User: The target is (S)-ureidoglycine aminohydrolase cupin domain-containing protein, from Pseudomonadota.

Target sequence: MLPALLNQTAPELQPWGTPEDIGAETLEGPIAVAGLLVLGTPETAISAGYYSATRGRYRVVYPFHEHATVLEGRVTITATATGRSVTYGPGDSWVITRGEELIWSIETDIVRKFYFATTGDL

Starting nanobody, numbered sequentially along the chain: QVQLVESGGGLVQAEGSLRLSCLVSGDLFGALAMGWYRQAPGKQREFVARINKVDRIDYADSVRGRFTISKDNSKKTLYLQMGSLQPEDTAVYYCRLFAFGVYWGQGTQVTVSS

In silico complex, binder last:
């Protein structure tokens, strides 16, 4: 059992660099991103972990299928294919599928999520 | 275990060239992002060049036009071709790989004499 509670002290995340350092593209920055795997390894198809990003905007093509819950902060995610835009705060969740192109607009000093992901086929 | 092993550093005269290699062991070659960073004595580690999974390439302004990043998927090797080298390019050069975690190599020394 790997709990992620809204009011828990966040674990220390590893710096991952900029959106470019994780394969994304900064639109309005600077942005620092960080993360921590708690299930799986970078080599496994299935993983879970924490991710944070600081205020700004970036474009990403999702490399996996993901369910995530926001733990802290606020992010607006826009699907570039449709222009659909949704704002997520603590306790809100999404499912994003591999290959979706999205714009993340981080509206607070930081946004932090807990996620579960797979690179496998649905 | 993923390991990154850099090679190809050495002493070179100004205006010279070197090619750095980074051999990636394990299954993570061609991950979300791979790149080169460098650290000169008494300075912070700085970005040099990066290539992502869809072959988008970024360079630091200080090396644009002189350095070329590339990869060979069959050899699981990332390259940095460095041309028109100057003394200010003297540093330890590090290979970096991102795949939901950050991996660094041990570094290779590049020294450019005037």
């Amino acid at each position: 059992m790997l709990p992620a509670l809204l009011n828990q002290t966040a674990p220390e995340l590893q710096p991952w660099g900029t959106p470019e350092d994780i394969g994304a593209e900064t639109l309005e920055g600077p942005i620092a991103v960080a993360g921590l795997l708690v299930l799986g390894t970078p080599e496994t198809a299935i993983s879970a972990g924490y991710y944070s990003a600081t205020r700004g905007r970036y474009r990403v093509v999702y490399p996996f299928h993901e369910h995530a819950t926001v733990l802290e902060g606020r992010v607006t995610i826009t699907a570039t294919a449709t222009g659909r835009s949704v704002t997520y705060g603590p306790g809100d969740s999404w499912v994003i599928t591999r290959g979706e192109e999205l714009i993340w607009s981080i509206e607070t000093d930081i946004v932090r999520k807990f996620y579960f992901a797979t690179t496998g086929d649905l | 275990q993923v390991q990154l092993v850099e090679s190809g550093g050495g002493l070179v005269q100004a205006e010279g060239s070197l090619r750095l290699s980074c051999l990636v062991s394990g299954d993570l070659f061609g991950a979300l992002a791979m790149g080169w960073y460098r650290q000169a004595p008494g300075k912070q580690r700085e970005f040099v060049a990066r290539i992502n999974k869809v072959d988008r390439i970024d360079y630091a302004d200080s090396v644009r036009g002189r350095f070329t990043i590339s990869k060979d998927n069959s050899k699981k090797t990332l390259y940095l071709q460095m041309g028109s080298l100057q003394p200010e390019d003297t540093a330890v050069y590090y290979c970096r790989l991102f795949a939901f975690g950050v991996y660094w190599g041990q570094g290779t020394q590049v020294t450019v004499s005037s």

Model: Every structure and binding effect described here is predicted by computation, not measured.

User: What does L32Y+D58V do to the starting nanobody?

Model: It is predicted to bind much worse. In the starting design, our reference, L32 in CDR1 packs against target P63, while D58 in CDR2 only grazes target E20. The variant has no reliable pose. Tyrosine may be too bulky beside the proline, but either change could be responsible.

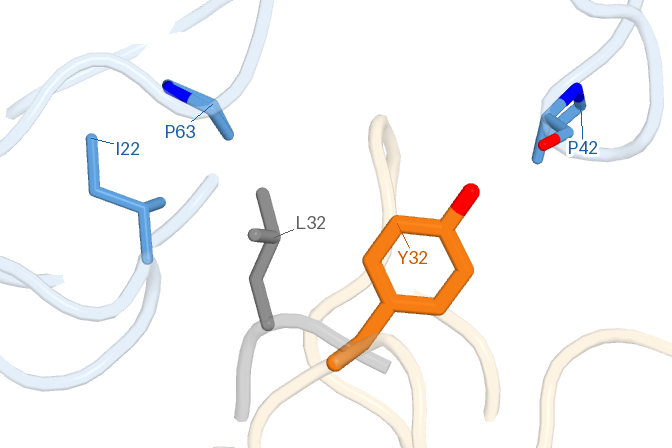
L32Y laid onto the reference pose near target I22, P42 and P63, with the old side chain gray, the new one orange and target residues blue. Dashes in these pictures mark polar contacts in a single prediction; a bond that most other predictions lack is treated as absent in the text.

User: And L32I+V102Q?

Model: Predicted binding is greatly reduced, and the nanobody cannot be placed with confidence. Isoleucine branches closer to the backbone than leucine, which may spoil the fit against target P63. Glutamine puts a polar group where CDR3's V102 packs on target W16.

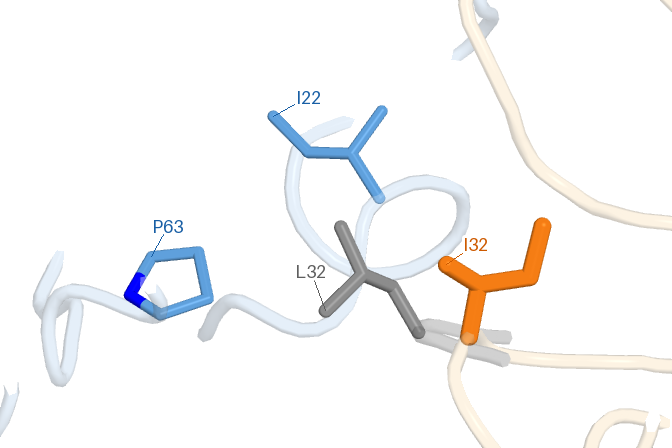
L32I laid onto the reference pose, with target I22 and P63.

User: How does R56E+F100L fare?

Model: This design is predicted to bind far worse, with no dependable pose. R56 in CDR2 forms a salt bridge with target E25, which glutamate would likely repel. Leucine also removes the CDR3 ring that rests on target P63 and F64.

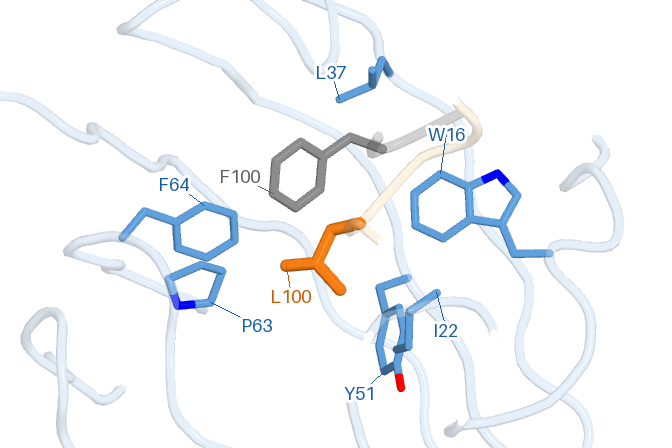
F100L among target W16, I22, L37, P63 and F64.

User: What about N52K+R96E?

Model: Predicted binding is sharply reduced, and no convincing complex emerges. In the reference, N52 in CDR2 merely brushes target G23, but R96 in CDR3 forms a salt bridge with target D21 and hydrogen bonds to the backbone of target W16 and D21. Reversing that charge is the likelier cause, though it is not tested alone.

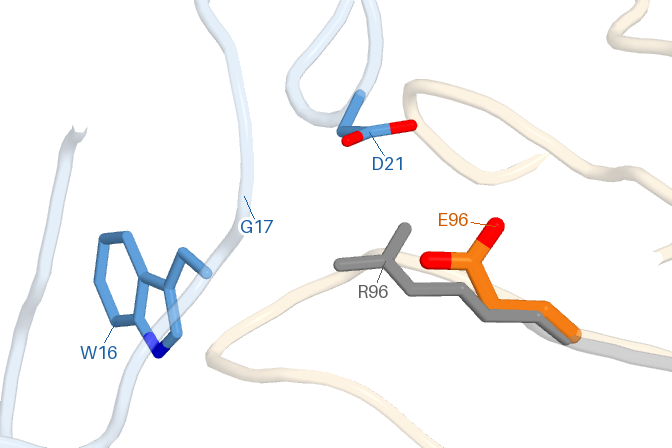
R96E laid onto the reference pose beside target W16, G17 and D21.

User: What happens with F98Y+F100V?

Model: The pair is predicted to bind much worse, and its placement is uncertain. The binder's F98 lies against target W16 and I22, where an added hydroxyl may be hard to accommodate. Valine at 100 offers target P63 and F64 far less surface than phenylalanine does.

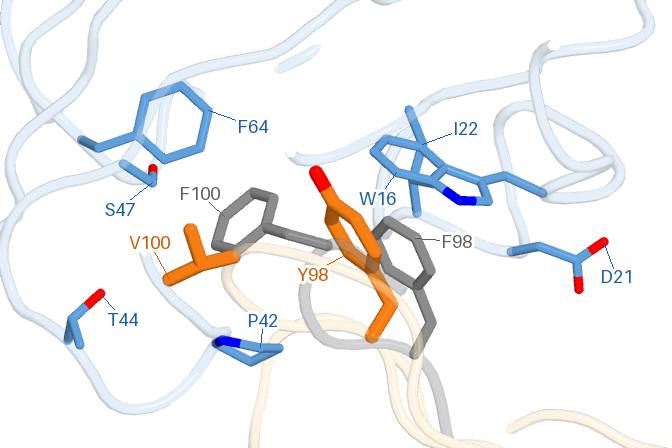
F98Y and F100V, with target residues including W16, I22 and F64.

User: And L28S+K53H?

Model: Predicted binding is greatly improved, and this becomes the reference. K53 in CDR2 has no stable contact, whereas histidine packs on target G23 and P63 and hydrogen bonds to the backbone of target V61. In CDR1, serine only skims target P42 and E43, where leucine packed.

Elsewhere, the binder's N52 gains packing and a backbone hydrogen bond at target G23, V2 reaches target P42, and F100 leaves target P63. Firmer anchoring of CDR2 plausibly explains the gain, although the two changes are not separated.

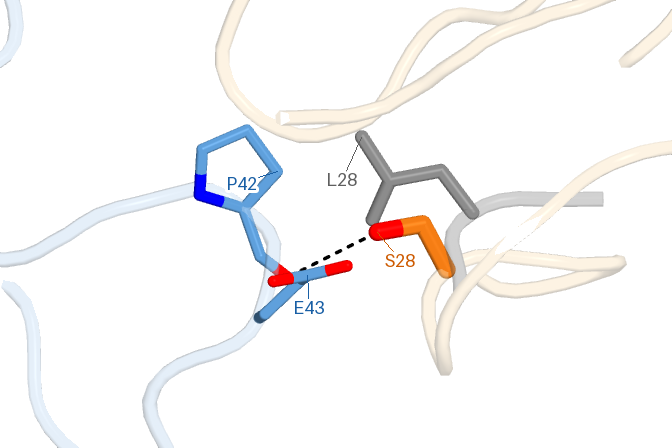
L28S beside target P42 and E43.

User: From there, what does G26N+F100Y do?

Model: It is predicted to bind far worse, with no trustworthy pose. The binder's F100 now sits against target L37 and F64, nonpolar neighbors that may leave a hydroxyl without a partner. G26 in CDR1 hardly meets target E43, but losing glycine could strain the loop.

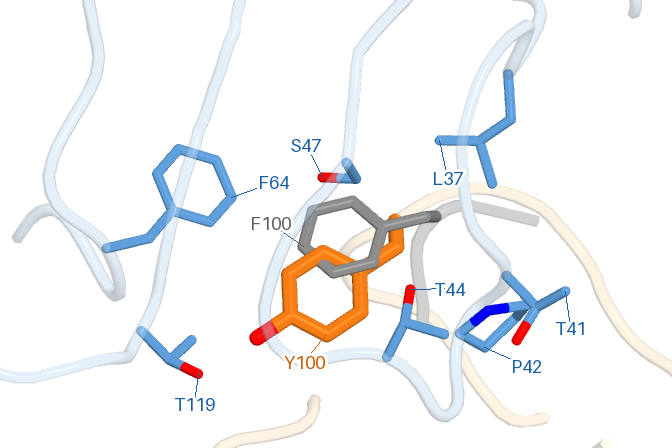
F100Y, with target residues including L37, P42 and F64.

User: How about A33K+G101F?

Model: Predicted binding is heavily reduced, and the binding position is unresolved. A33 in CDR1 packs on target I22, and G101 in CDR3 lightly touches target W16. Both are tiny, so a long charged chain at one or a ring at the other may simply not fit.

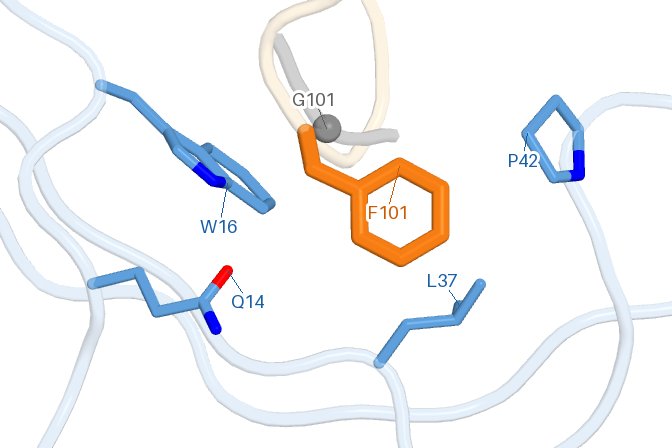
G101F laid onto the reference pose near target Q14, W16, L37 and P42.

User: What is the effect of S28L+H53Q?

Model: This design is predicted to bind worse. Leucine packs on target P42 and E43 again. Glutamine hydrogen bonds to the backbone of target G23, but lacks histidine's packing and its bond to target V61. The binder's N52 also loses its hold on G23, while R56 gains a bond to the backbone of target A24. The restored and new contacts apparently fail to make up for those lost.

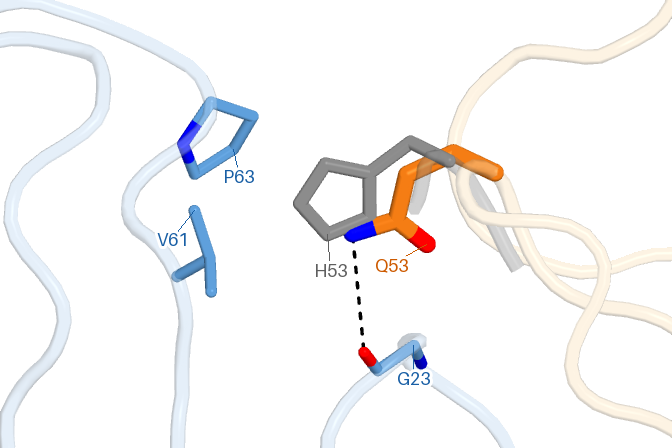
H53Q beside target G23, V61 and P63.

User: And L32Y+F100L?

Model: Predicted binding is much reduced, with no credible pose. The changes alter the binder's packing on target P63 at position 32, and on target L37 and F64 at position 100. Each has appeared in another unfavorable pair, but neither is tested alone.

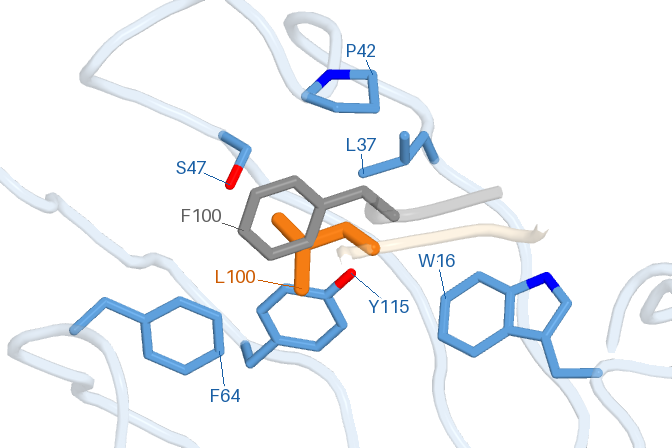
F100L, with target residues including W16, L37, F64 and Y115.

User: What does A31W+N52P give?

Model: It is predicted to bind worse. A31 in CDR1 just reaches target P63, while tryptophan finds no lasting contact. Proline still packs on target G23 but cannot donate asparagine's hydrogen bond to its backbone. The binder's R56 loses packing on target E25 and comes near the like-charged target R59. These costs seem to outweigh new contacts from L32 to target F64 and from R50 to the backbone of target E20.

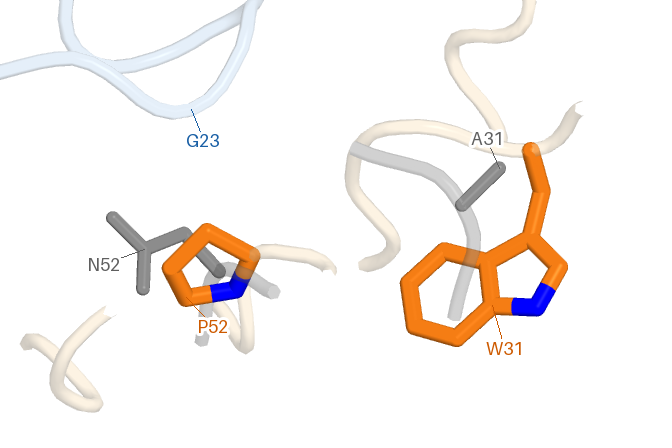
A31W and N52P, with target G23.

User: What about R50K+F98L?

Model: Predicted binding is strongly reduced, and the model settles on no clear pose. R50 in CDR2 packs on target E20 and forms a salt bridge with target D21. Lysine keeps the charge but has less reach and fewer hydrogen bond donors. Leucine at 98 gives up the flat ring against target W16 and I22. Either loss could matter.

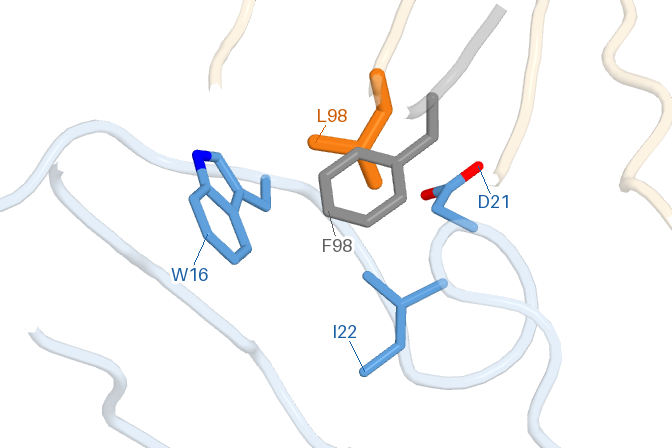
F98L beside target W16, D21 and I22.

User: How does A33F+Y103V compare?

Model: It is predicted to bind much worse. Phenylalanine extends position 33's packing from target I22 to E20 and D21, while the binder's R96 stops packing on D21, which suggests crowding. In CDR3, valine loses tyrosine's contact with target P42, and V102 comes off target W16. New contacts from the binder's V2 to target E43 and A99 to P42 evidently do not compensate.

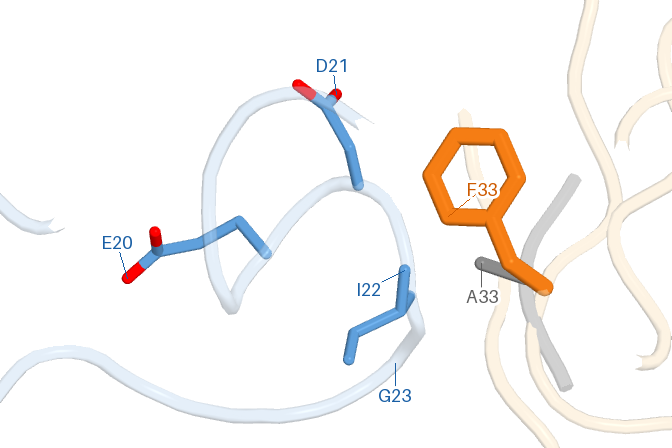
A33F among target E20, D21, I22 and G23.

User: And H53N+R56K?

Model: Predicted binding is greatly reduced. Asparagine only brushes target G23, V61 and P63, losing histidine's packing and hydrogen bond. Lysine still lies against target E25 but forms no salt bridge. Keeping polarity and charge seems insufficient when CDR2's side chains lose their reach and shape.

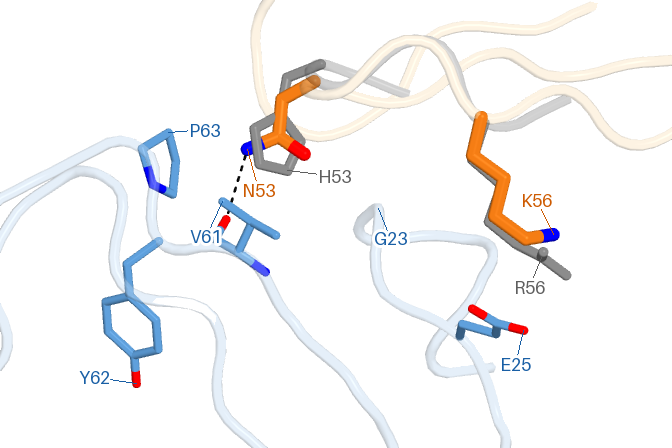
H53N and R56K, with target G23, E25, V61, Y62 and P63.

User: What does A31L do?

Model: It is predicted to bind better and becomes the reference. Leucine packs on target P63, which alanine scarcely reaches. A medium-sized nonpolar chain probably suits the proline ring, whereas the larger tryptophan tried earlier makes no steady contact. This gain belongs to a single change.

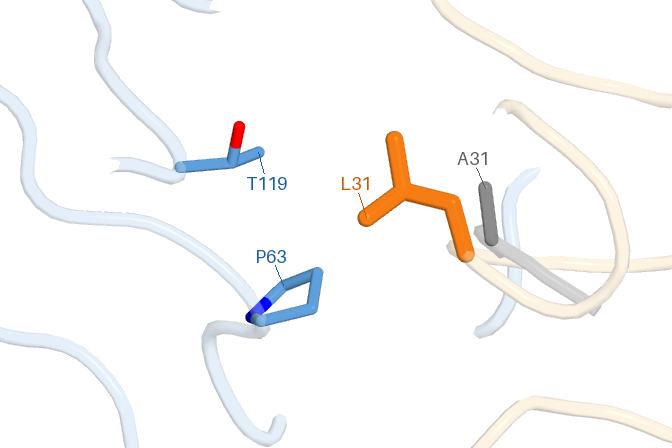
A31L near target P63 and T119.

User: And L32M+M34I on top of that?

Model: Predicted binding is improved, so both changes carry into the reference. Where L32 packs only on target P63, methionine also reaches I22 and F64. Its flexible, unbranched chain may fit where tyrosine and isoleucine would not. The binder's R50 gains packing on target D21, and F100 on target A117. Position 34 has no steady target contact before or after, though it could help indirectly.

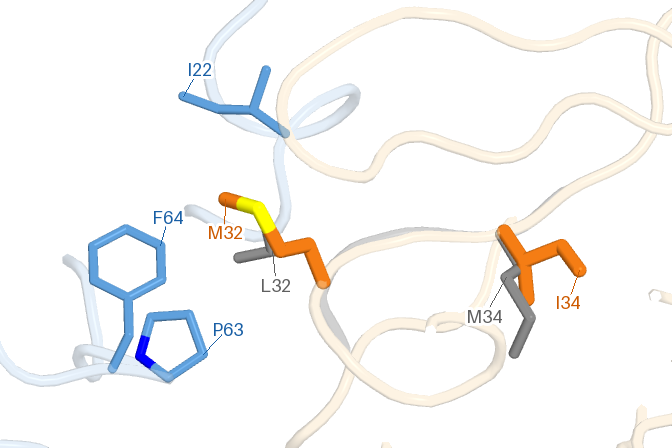
L32M and M34I, with target I22, P63 and F64.

User: What happens with F98V?

Model: This change is predicted to bind worse. Valine keeps target W16 and touches D21, but no longer reaches I22. Nearby binder contacts rearrange: A33 moves from I22 to D21, M32 loses target P63, H53 gains packing on target G23, and R96 trades its bond to D21's backbone for a salt bridge. The phenylalanine ring probably fills the space between W16 and I22 and helps position its neighbors.

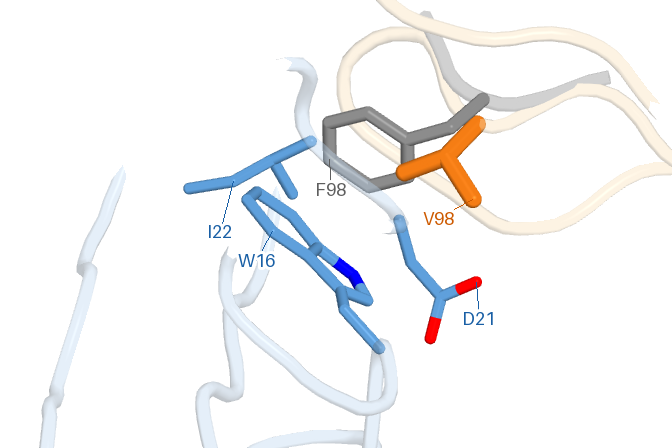
F98V beside target W16, D21 and I22.

User: And A33Y?

Model: Predicted binding is much reduced. Tyrosine packs on target G23 and P63 as well as I22, but the binder loses packing from M32 to I22, R50 to target D21 and S28 to target P42. The ring seems to displace its neighbors. With the lysine and phenylalanine designs, this points to little spare room at position 33.

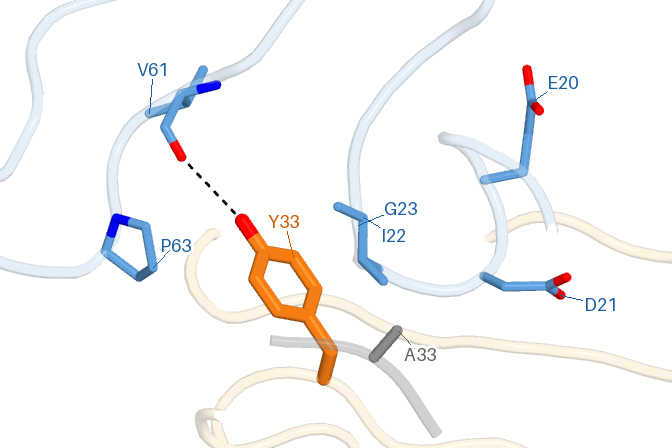
A33Y among target E20, D21, I22, G23, V61 and P63.

User: Which design is best overall?

Model: The one carrying L28S+A31L+L32M+M34I+K53H. It is predicted to bind far better than the start, and its modelled interface is confident.

Final sequence: QVQLVESGGGLVQAEGSLRLSCLVSGDSFGLMAIGWYRQAPGKQREFVARINHVDRIDYADSVRGRFTISKDNSKKTLYLQMGSLQPEDTAVYYCRLFAFGVYWGQGTQVTVSS

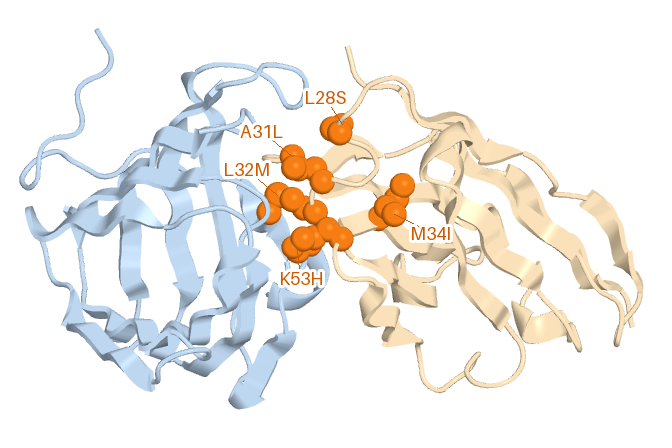
The whole final complex, with the target pale blue, the binder pale orange and side chains that differ from the start as orange spheres.

User: What does this target want from a binder?

Model: The predictions favor close nonpolar packing alongside well-placed polar contacts. On the binder, F98 and V102 cover target W16, with F98 also reaching I22. F100 rests on target L37, F64, Y115 and A117, and Y103 on P42. In CDR1, they favor flexible methionine at 32 against target I22, P63 and F64, and small alanine at 33. Leucine at 31 helps too, although its contact with P63 is not evident in the final model.

For the target's acidic stretch, they favor arginines: binder R50 and R96 at D21, where Y37 adds a hydrogen bond, and R56 at E25. Binder N52 and H53 hydrogen bond to the target backbone at G23 and V61, and in the final model S28 bonds to target E43.

The predictions argue against enlarging binder position 33 or shrinking 98, both shown by single changes. Paired changes give less certain warnings against swapping the arginines for glutamate or lysine, replacing H53 or F100, and putting large rings at 31, 32 or 101. An added contact is favored mainly when it leaves the neighboring ones in place.